The target is a hemerythrin domain-containing protein from unclassified Minwuia.

Target sequence: MTAQMTAEADSESSFRAEHDLIRAVCDRLEAIADALPVVPRRESFSELITLLQFGIPAHCRHEEAALKEALGRSKEGQAWLRQAAGLIIEEHHDNETIMLELAEALEEYGTRQDPARADALGYLIRHFFSQMRRHMAWEDQVIAELRLIRR

Starting binder sequence: MSEEDKRRARRTYDRMSPEERRRYLNGSRALRGQLRVLAEEFPGFRNFLDAVDDVIDYYEELAREDGLPVDEDEVEAIAEREFRANYRELLGLD

Predicted complex (target, then binder):
Amino acid sequence: MTAQMTAEADSESSFRAEHDLIRAVCDRLEAIADALPVVPRRESFSELITLLQFGIPAHCRHEEAALKEALGRSKEGQAWLRQAAGLIIEEHHDNETIMLELAEALEEYGTRQDPARADALGYLIRHFFSQMRRHMAWEDQVIAELRLIRR
Amino acid sequence: MSEEDKRRARRTYDRMSPEERRRYLNGSRALRGQLRVLAEEFPGFRNFLDAVDDVIDYYEELAREDGLPVDEDEVEAIAEREFRANYRELLGLD
């Protein structure tokens, strides 16, 4: 009991912390967009690009696996949770498409810093962080509901 | 890593000058260092860490083929600056 409850608390606390990291990414991106076309000297975007291309997608796969596992354990009358999980997976696909485009745009801007590309980059940045913030806010609620069912 | 992931990583790497490649690899290593700390407290960061680790291993393979040096002191400086600036509250360091 104690070890299981600790593992459950660690898992919930971990998803919250993971989302807080992604929120910090969104905050950093918003600051970049607000400052465009200017960026700090020696800005490489390498940490952001690596997270967008590889880190956040891996987080998304982990969430999808956790949702599938939770739904498998709770096989009774949970059509809304199955629908919500399906929507979350669809949103992950959409967000990842945007993230890959954004990562490429950040790489190009970090390399050349062409002011003519600043407006397009800013638009893509704002589209991404707005969509990701909305997604995480809703996803946090779905995950909390699934943990209540598990109890 | 999938073959698609390798192609994407290679495209990113190939577009860069040797100096940009070094800075990019060092920045990714800094991110890995921070994810290792986060994963000690929050197990789900293992998923971020494993993905980033795989990509860094691939970048290191490409850099070795190019003979590109890696500045470990620069990595530590970047990691300390970014870690404390961006994730301090999350980790309870303040």

All structures and binding effects described here are computed rather than measured.

True or false: with R11T in helix 1, the binder no longer binds as well as the starting design.

Prediction: False; it binds better. R11 only grazes target E104, and T11 makes no steady contact. Elsewhere, binder Y24 gains a hydrogen bond to target T50 and binder Y87 settles against target R28, so the benefit may be indirect. This design becomes the parent, the basis for further substitutions.

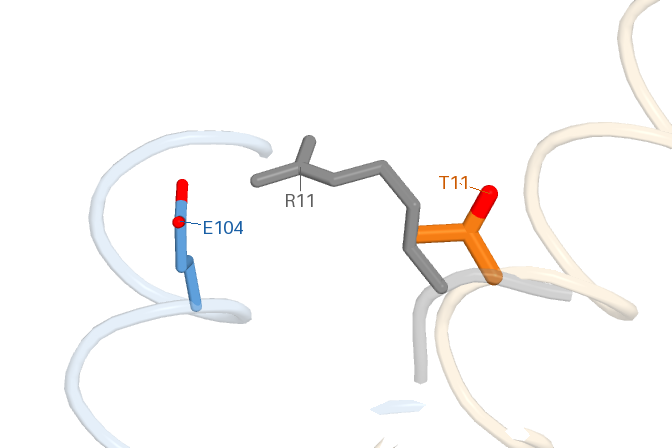
R11T beside target E104, with the old side chain gray, the new one orange and target residues blue. In every panel, a dashed line is a polar contact in that particular model; only those that persist from model to model count as bonds in the text.

How do M16S, in a loop, and F45M, in helix 3, alter the interaction with the target?

Prediction: The interaction is diminished. S16 gives up a faint contact with target E107. M45 keeps the phenylalanine's contacts with target A17 and L21 and adds E18, but binder T12 loses its hydrogen bond to target Q53. A flexible chain may fill this patch less well than a ring, though either substitution could be responsible.

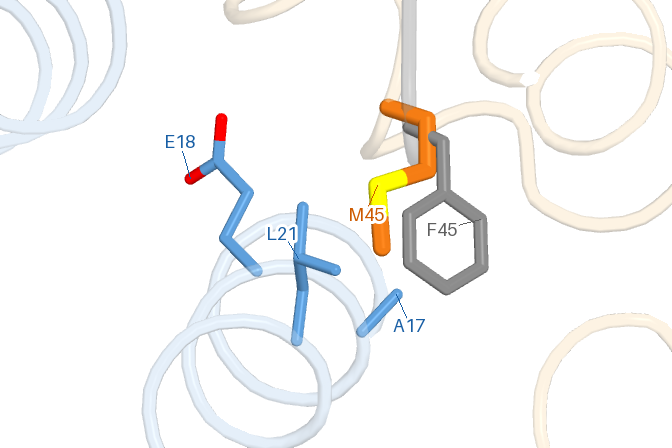
F45M with target A17, E18 and L21.

Does the T12R variant, changed in helix 1, hold onto the target as well as the parent?

Prediction: No, it holds on less well. Like the threonine, R12 hydrogen-bonds to target Q53, and it adds packing on I49, Q53 and E107 and a salt bridge to E107. These gains do not explain the decline, although immobilizing a long, charged side chain can cost more than it returns.

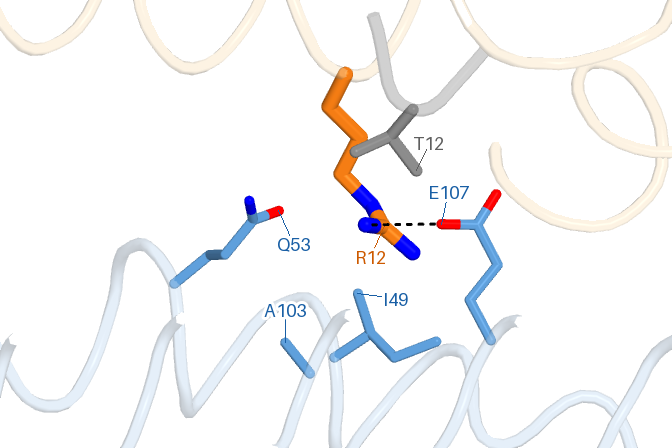
T12R with target I49, Q53 and E107.

Do S28E in helix 2 and N86R in helix 4 hurt or help binding?

Prediction: Together they hurt. E28 retains the serine's hydrogen bond to target T50 and also presses against it, while R86 loses the asparagine's contact with target R28. The binder shifts, and its R8 and T12 let go of target Q53. Crowding at T50 or repulsion between the arginines could contribute.

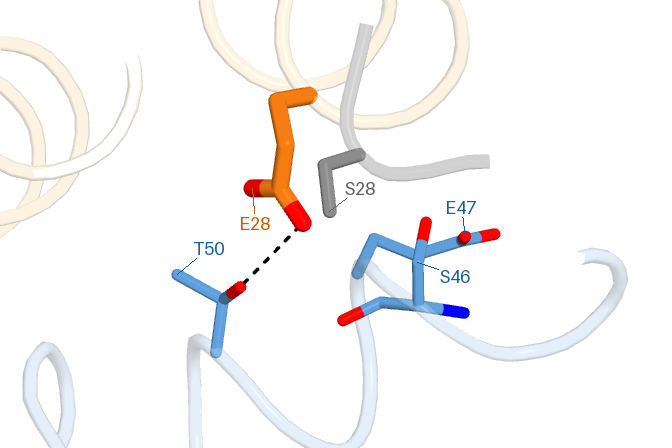
S28E with target S46, E47 and T50.

Does combining R15K in helix 1 with G27L in helix 2 enhance binding?

Prediction: No, it reduces binding. R15 forms salt bridges with target E104 and E107, whereas K15 merely brushes E107 and E108. L27 leans on target S46, which the glycine hardly reaches. Arginine's broad charged tip probably spans the glutamates better than lysine's, but the leucine may share the blame.

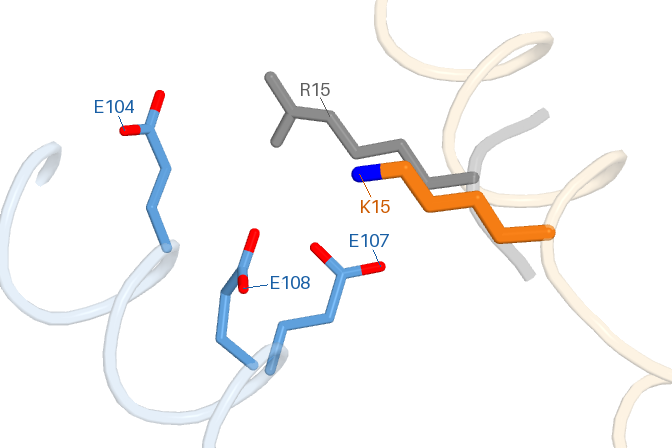
R15K with target E104, E107 and E108.

True or false: with Y87L in helix 4, the binder no longer binds as well as the parent.

Prediction: True, it binds less well. Y87 lies against target A24, R28 and E47 and hydrogen-bonds to E47. L87 trades all this for contact with target L21. Leucine lacks both the reach and the hydroxyl that seem to suit this partly charged surface.

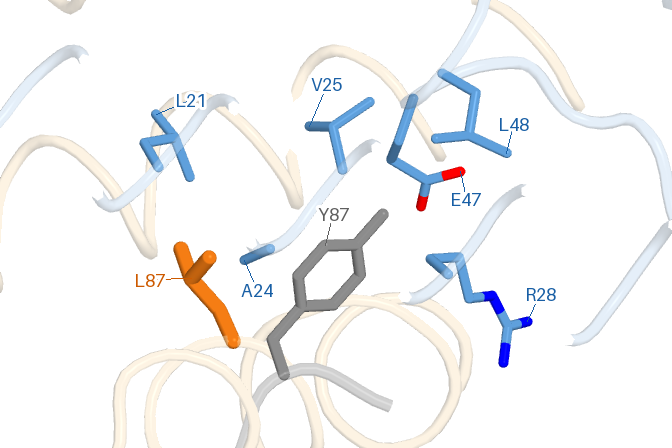
Y87L with target L21, A24, R28 and E47.

How do A9L in helix 1 and L31I in helix 2 alter the interaction?

Prediction: The interaction is greatly diminished. L9 rests on target F54, which the alanine only skims, and I31 keeps target T50 and L51 but loses E47. Binder D5 comes away from target F54, and binder R8 from target Q53 and L100. Added bulk may pry helix 1 loose, or isoleucine's branching may fit helix 2 poorly.

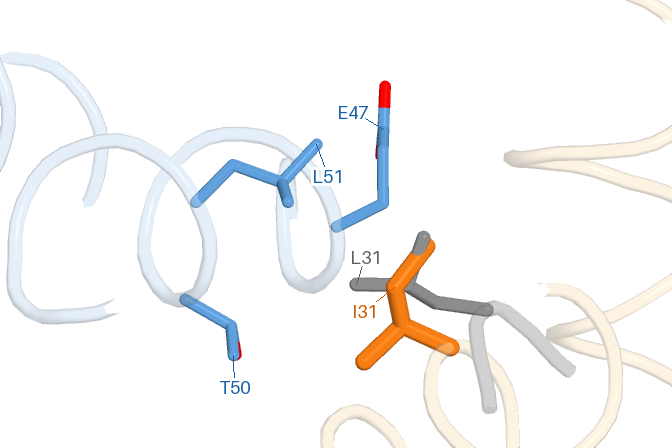
L31I with target E47, T50 and L51.

With N47L in helix 3 and Y87L in helix 4, does the binder hold on as well as before?

Prediction: No, it holds on less well. L47 extends the asparagine's contact with target H62 to E18, A58 and H59. L87 again forfeits the tyrosine's packing and hydrogen bond, scarcely reaching target L21. Since Y87L is unfavorable alone, this design says little about N47L.

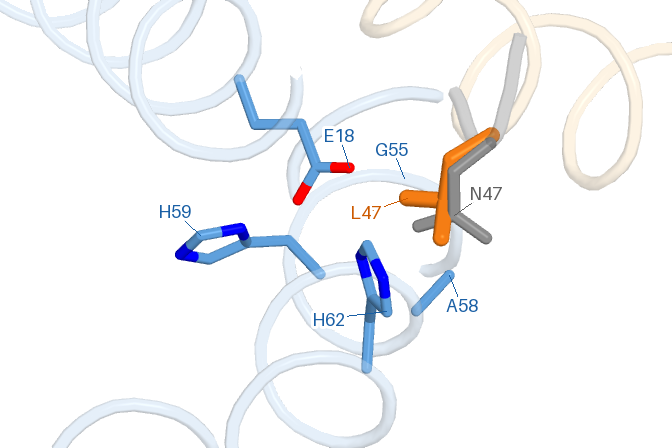
N47L with target E18, A58, H59 and H62.

Do Y24D in helix 2 and V52I in helix 3 hurt or help binding?

Prediction: They hurt badly. D24 gains a salt bridge to target R42 but gives up the tyrosine's packing on S46 and I49 and its hydrogen bond to T50. I52 sits on target T50, as the valine does. A charge beside nonpolar I49 may be costly, as may extra bulk at T50; the two effects are not separated.

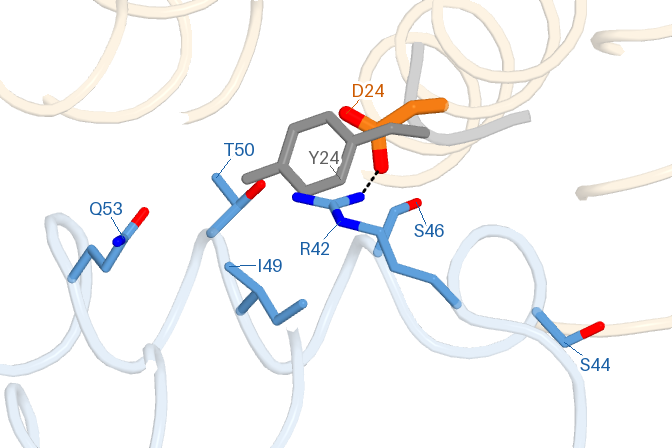
Y24D with target R42, S46, I49 and T50.

Does the variant with E20A and L35Q, both in helix 2, enhance binding?

Prediction: No, it reduces binding sharply, and the binder cannot be placed on the target with confidence. In the parent, E20 rests against target T111 and L35 lightly touches target L21. Those modest contacts do not explain the loss; a polar glutamine might disturb the binder's own hydrophobic packing.

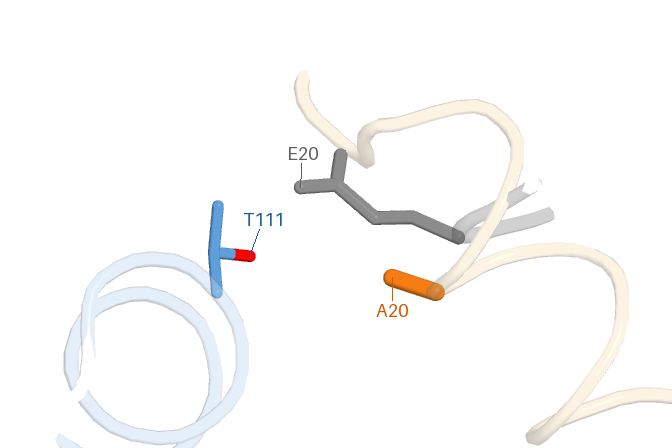
E20A near target T111, with the variant laid onto the parent's pose.

True or false: with S28A in helix 2 and F48M in helix 3, the binder no longer binds as well as the parent.

Prediction: False; it binds better. A28 loses the serine's hydrogen bond to target T50. M48 keeps target I22, G55 and H59, dropping the ring's contacts with E18, L21, L51 and I56. Nearby, binder F42 gains target S14 and A17, and binder F45 gains target E18. Methionine may let its neighbors seat better, or alanine may steady helix 2. Both substitutions pass into the new parent.

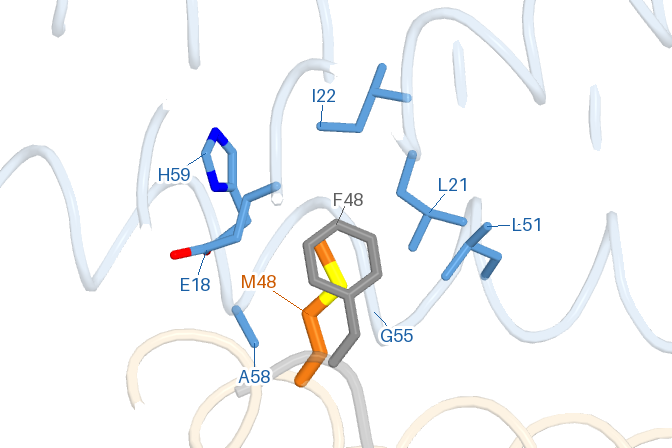
F48M with target L21, I22, G55 and H59.

How does T11R, which restores the original helix 1 residue, alter the interaction?

Prediction: The interaction is diminished. The threonine has no lasting target contact, and R11 once more just grazes target E104, while binder T12 loses its hydrogen bond to target Q53. Threonine is thus favored in both backgrounds, perhaps through its effect on neighboring residues.

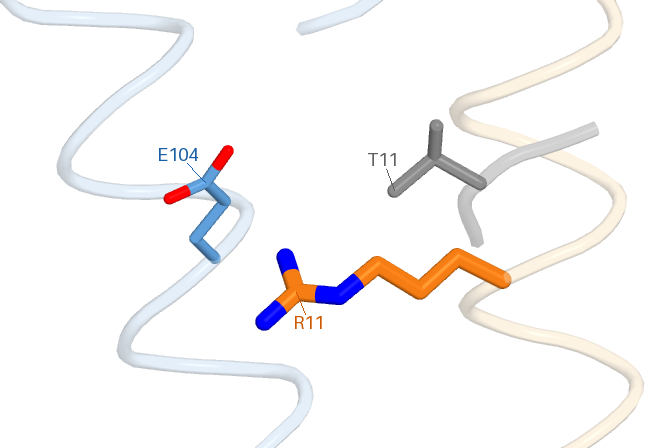
T11R beside target E104.

Does the Y24S variant, changed in helix 2, hold on as well as the parent?

Prediction: Yes, about as well. In this parent, Y24 packs on target S46 and I49 and hydrogen-bonds to the backbone of S44; S24 only brushes S46. A new hydrogen bond from the backbone of binder R23 to target S46 may compensate. The ring appears dispensable, but with no clear gain the parent stays.

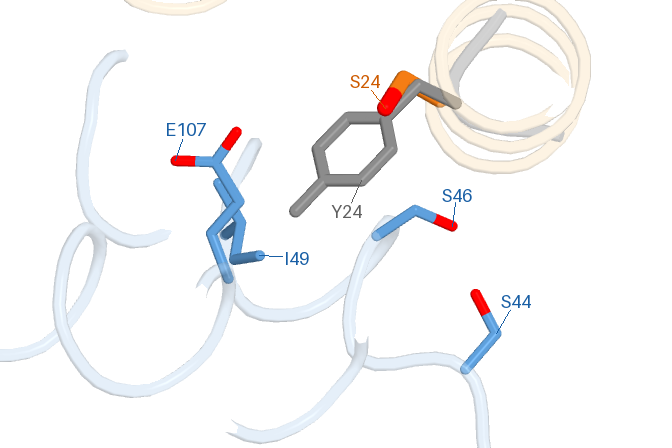
Y24S with target S44, S46 and I49.

Do P43D and N47T, both in helix 3, hurt or help binding?

Prediction: Neither, to any clear degree. D43 makes a backbone hydrogen bond to target S14, which the proline only skims. T47 preserves the asparagine's packing and hydrogen bond with target H62 and adds contact with A58. One small polar residue seems able to stand in for another here. Neither substitution is kept.

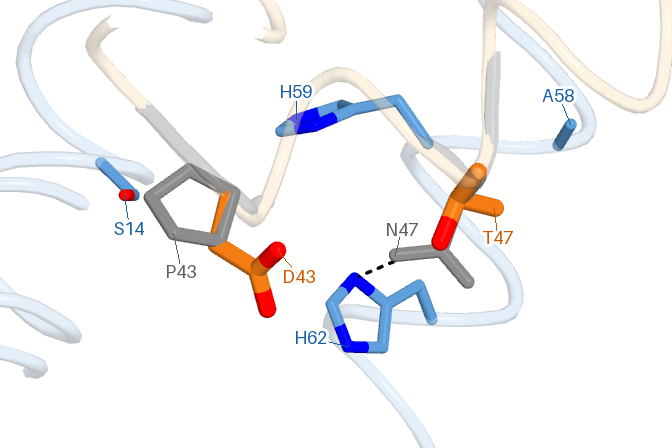
P43D and N47T with target S14, A58 and H62.

Does the variant with F45D and V55L, both in helix 3, enhance binding?

Prediction: No, it greatly reduces binding. D45 loses the ring's contact with target L21 and hydrogen-bonds to S13 and the backbone of F15, R16 and A17. L55 stays on target F54, like the valine. The binder shifts, breaking the hydrogen bonds from its G44 and N47 to target S14 and H62, respectively. Putting a charge on a largely hydrophobic patch is the likelier cause, though V55L is not tested alone.

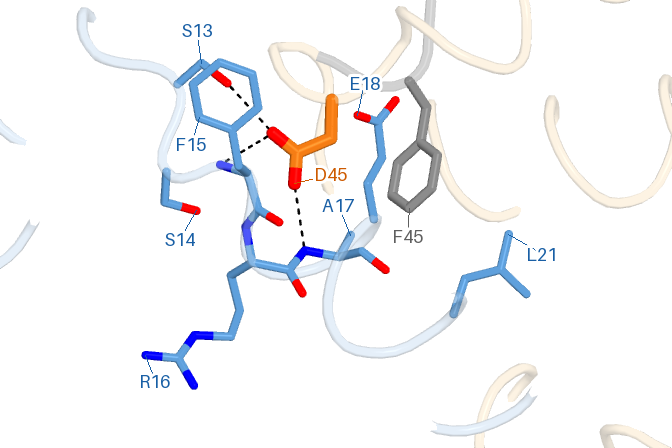
F45D with target S13, A17, E18 and L21.

True or false: with Y24F in helix 2 and A63M in helix 3, the binder no longer binds as well as the parent.

Prediction: False; it binds better. F24 keeps the packing on target S46 and I49 without the hydrogen bond to S44, and binder L31 regains target E47. Position 63 has no steady target contact before or after. Shedding a partly buried hydroxyl may help, or M63 may stabilize the binder itself. Both substitutions are kept.

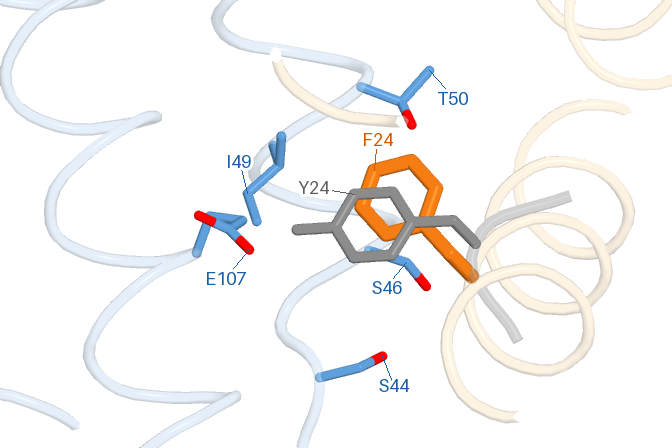
Y24F with target S44, S46 and I49.

This last design is the best overall. It carries R11T, Y24F, S28A, F48M and A63M, and is predicted to bind far better than the start, with a confidently modelled interface.

Final binder sequence: MSEEDKRRARTTYDRMSPEERRRFLNGARALRGQLRVLAEEFPGFRNMLDAVDDVIDYYEELMREDGLPVDEDEVEAIAEREFRANYRELLGLD

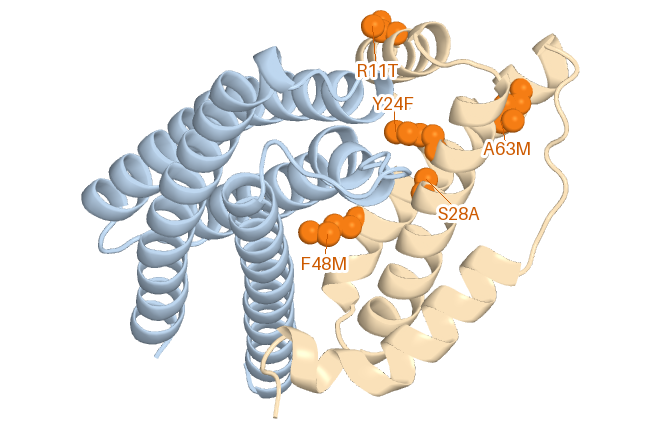
The final complex, with the target pale blue, the binder pale orange and side chains that differ from the start as orange spheres.

What does this target want from a binder?

The predictions favor a hydrophobic center, with binder F42 and F45 on the patch around target A17, M48 against target L21, I22, G55 and H59, L31 on target T50 and L51, and V52 and V55 on target T50 and F54, respectively. At binder position 24, phenylalanine on target S46 and I49 appears in the best design, though serine is tolerated. Tyrosine is preferred to leucine at 87.

Around that center they favor well-placed polar groups: binder R15 between target E104 and E107, T12 at target Q53, the G44 backbone at target S14, and a small hydrogen-bonding residue at 47 facing target H62. Threonine is preferred to arginine at binder positions 11 and 12.

They argue against designs with aspartate at binder positions 24 or 45, added bulk at 9, 27 or 28, or glutamine at 35, although each warning comes from paired substitutions. Extra salt bridges and hydrogen bonds do not by themselves improve predicted binding, and the final design gives up some hydrogen bonds on the way.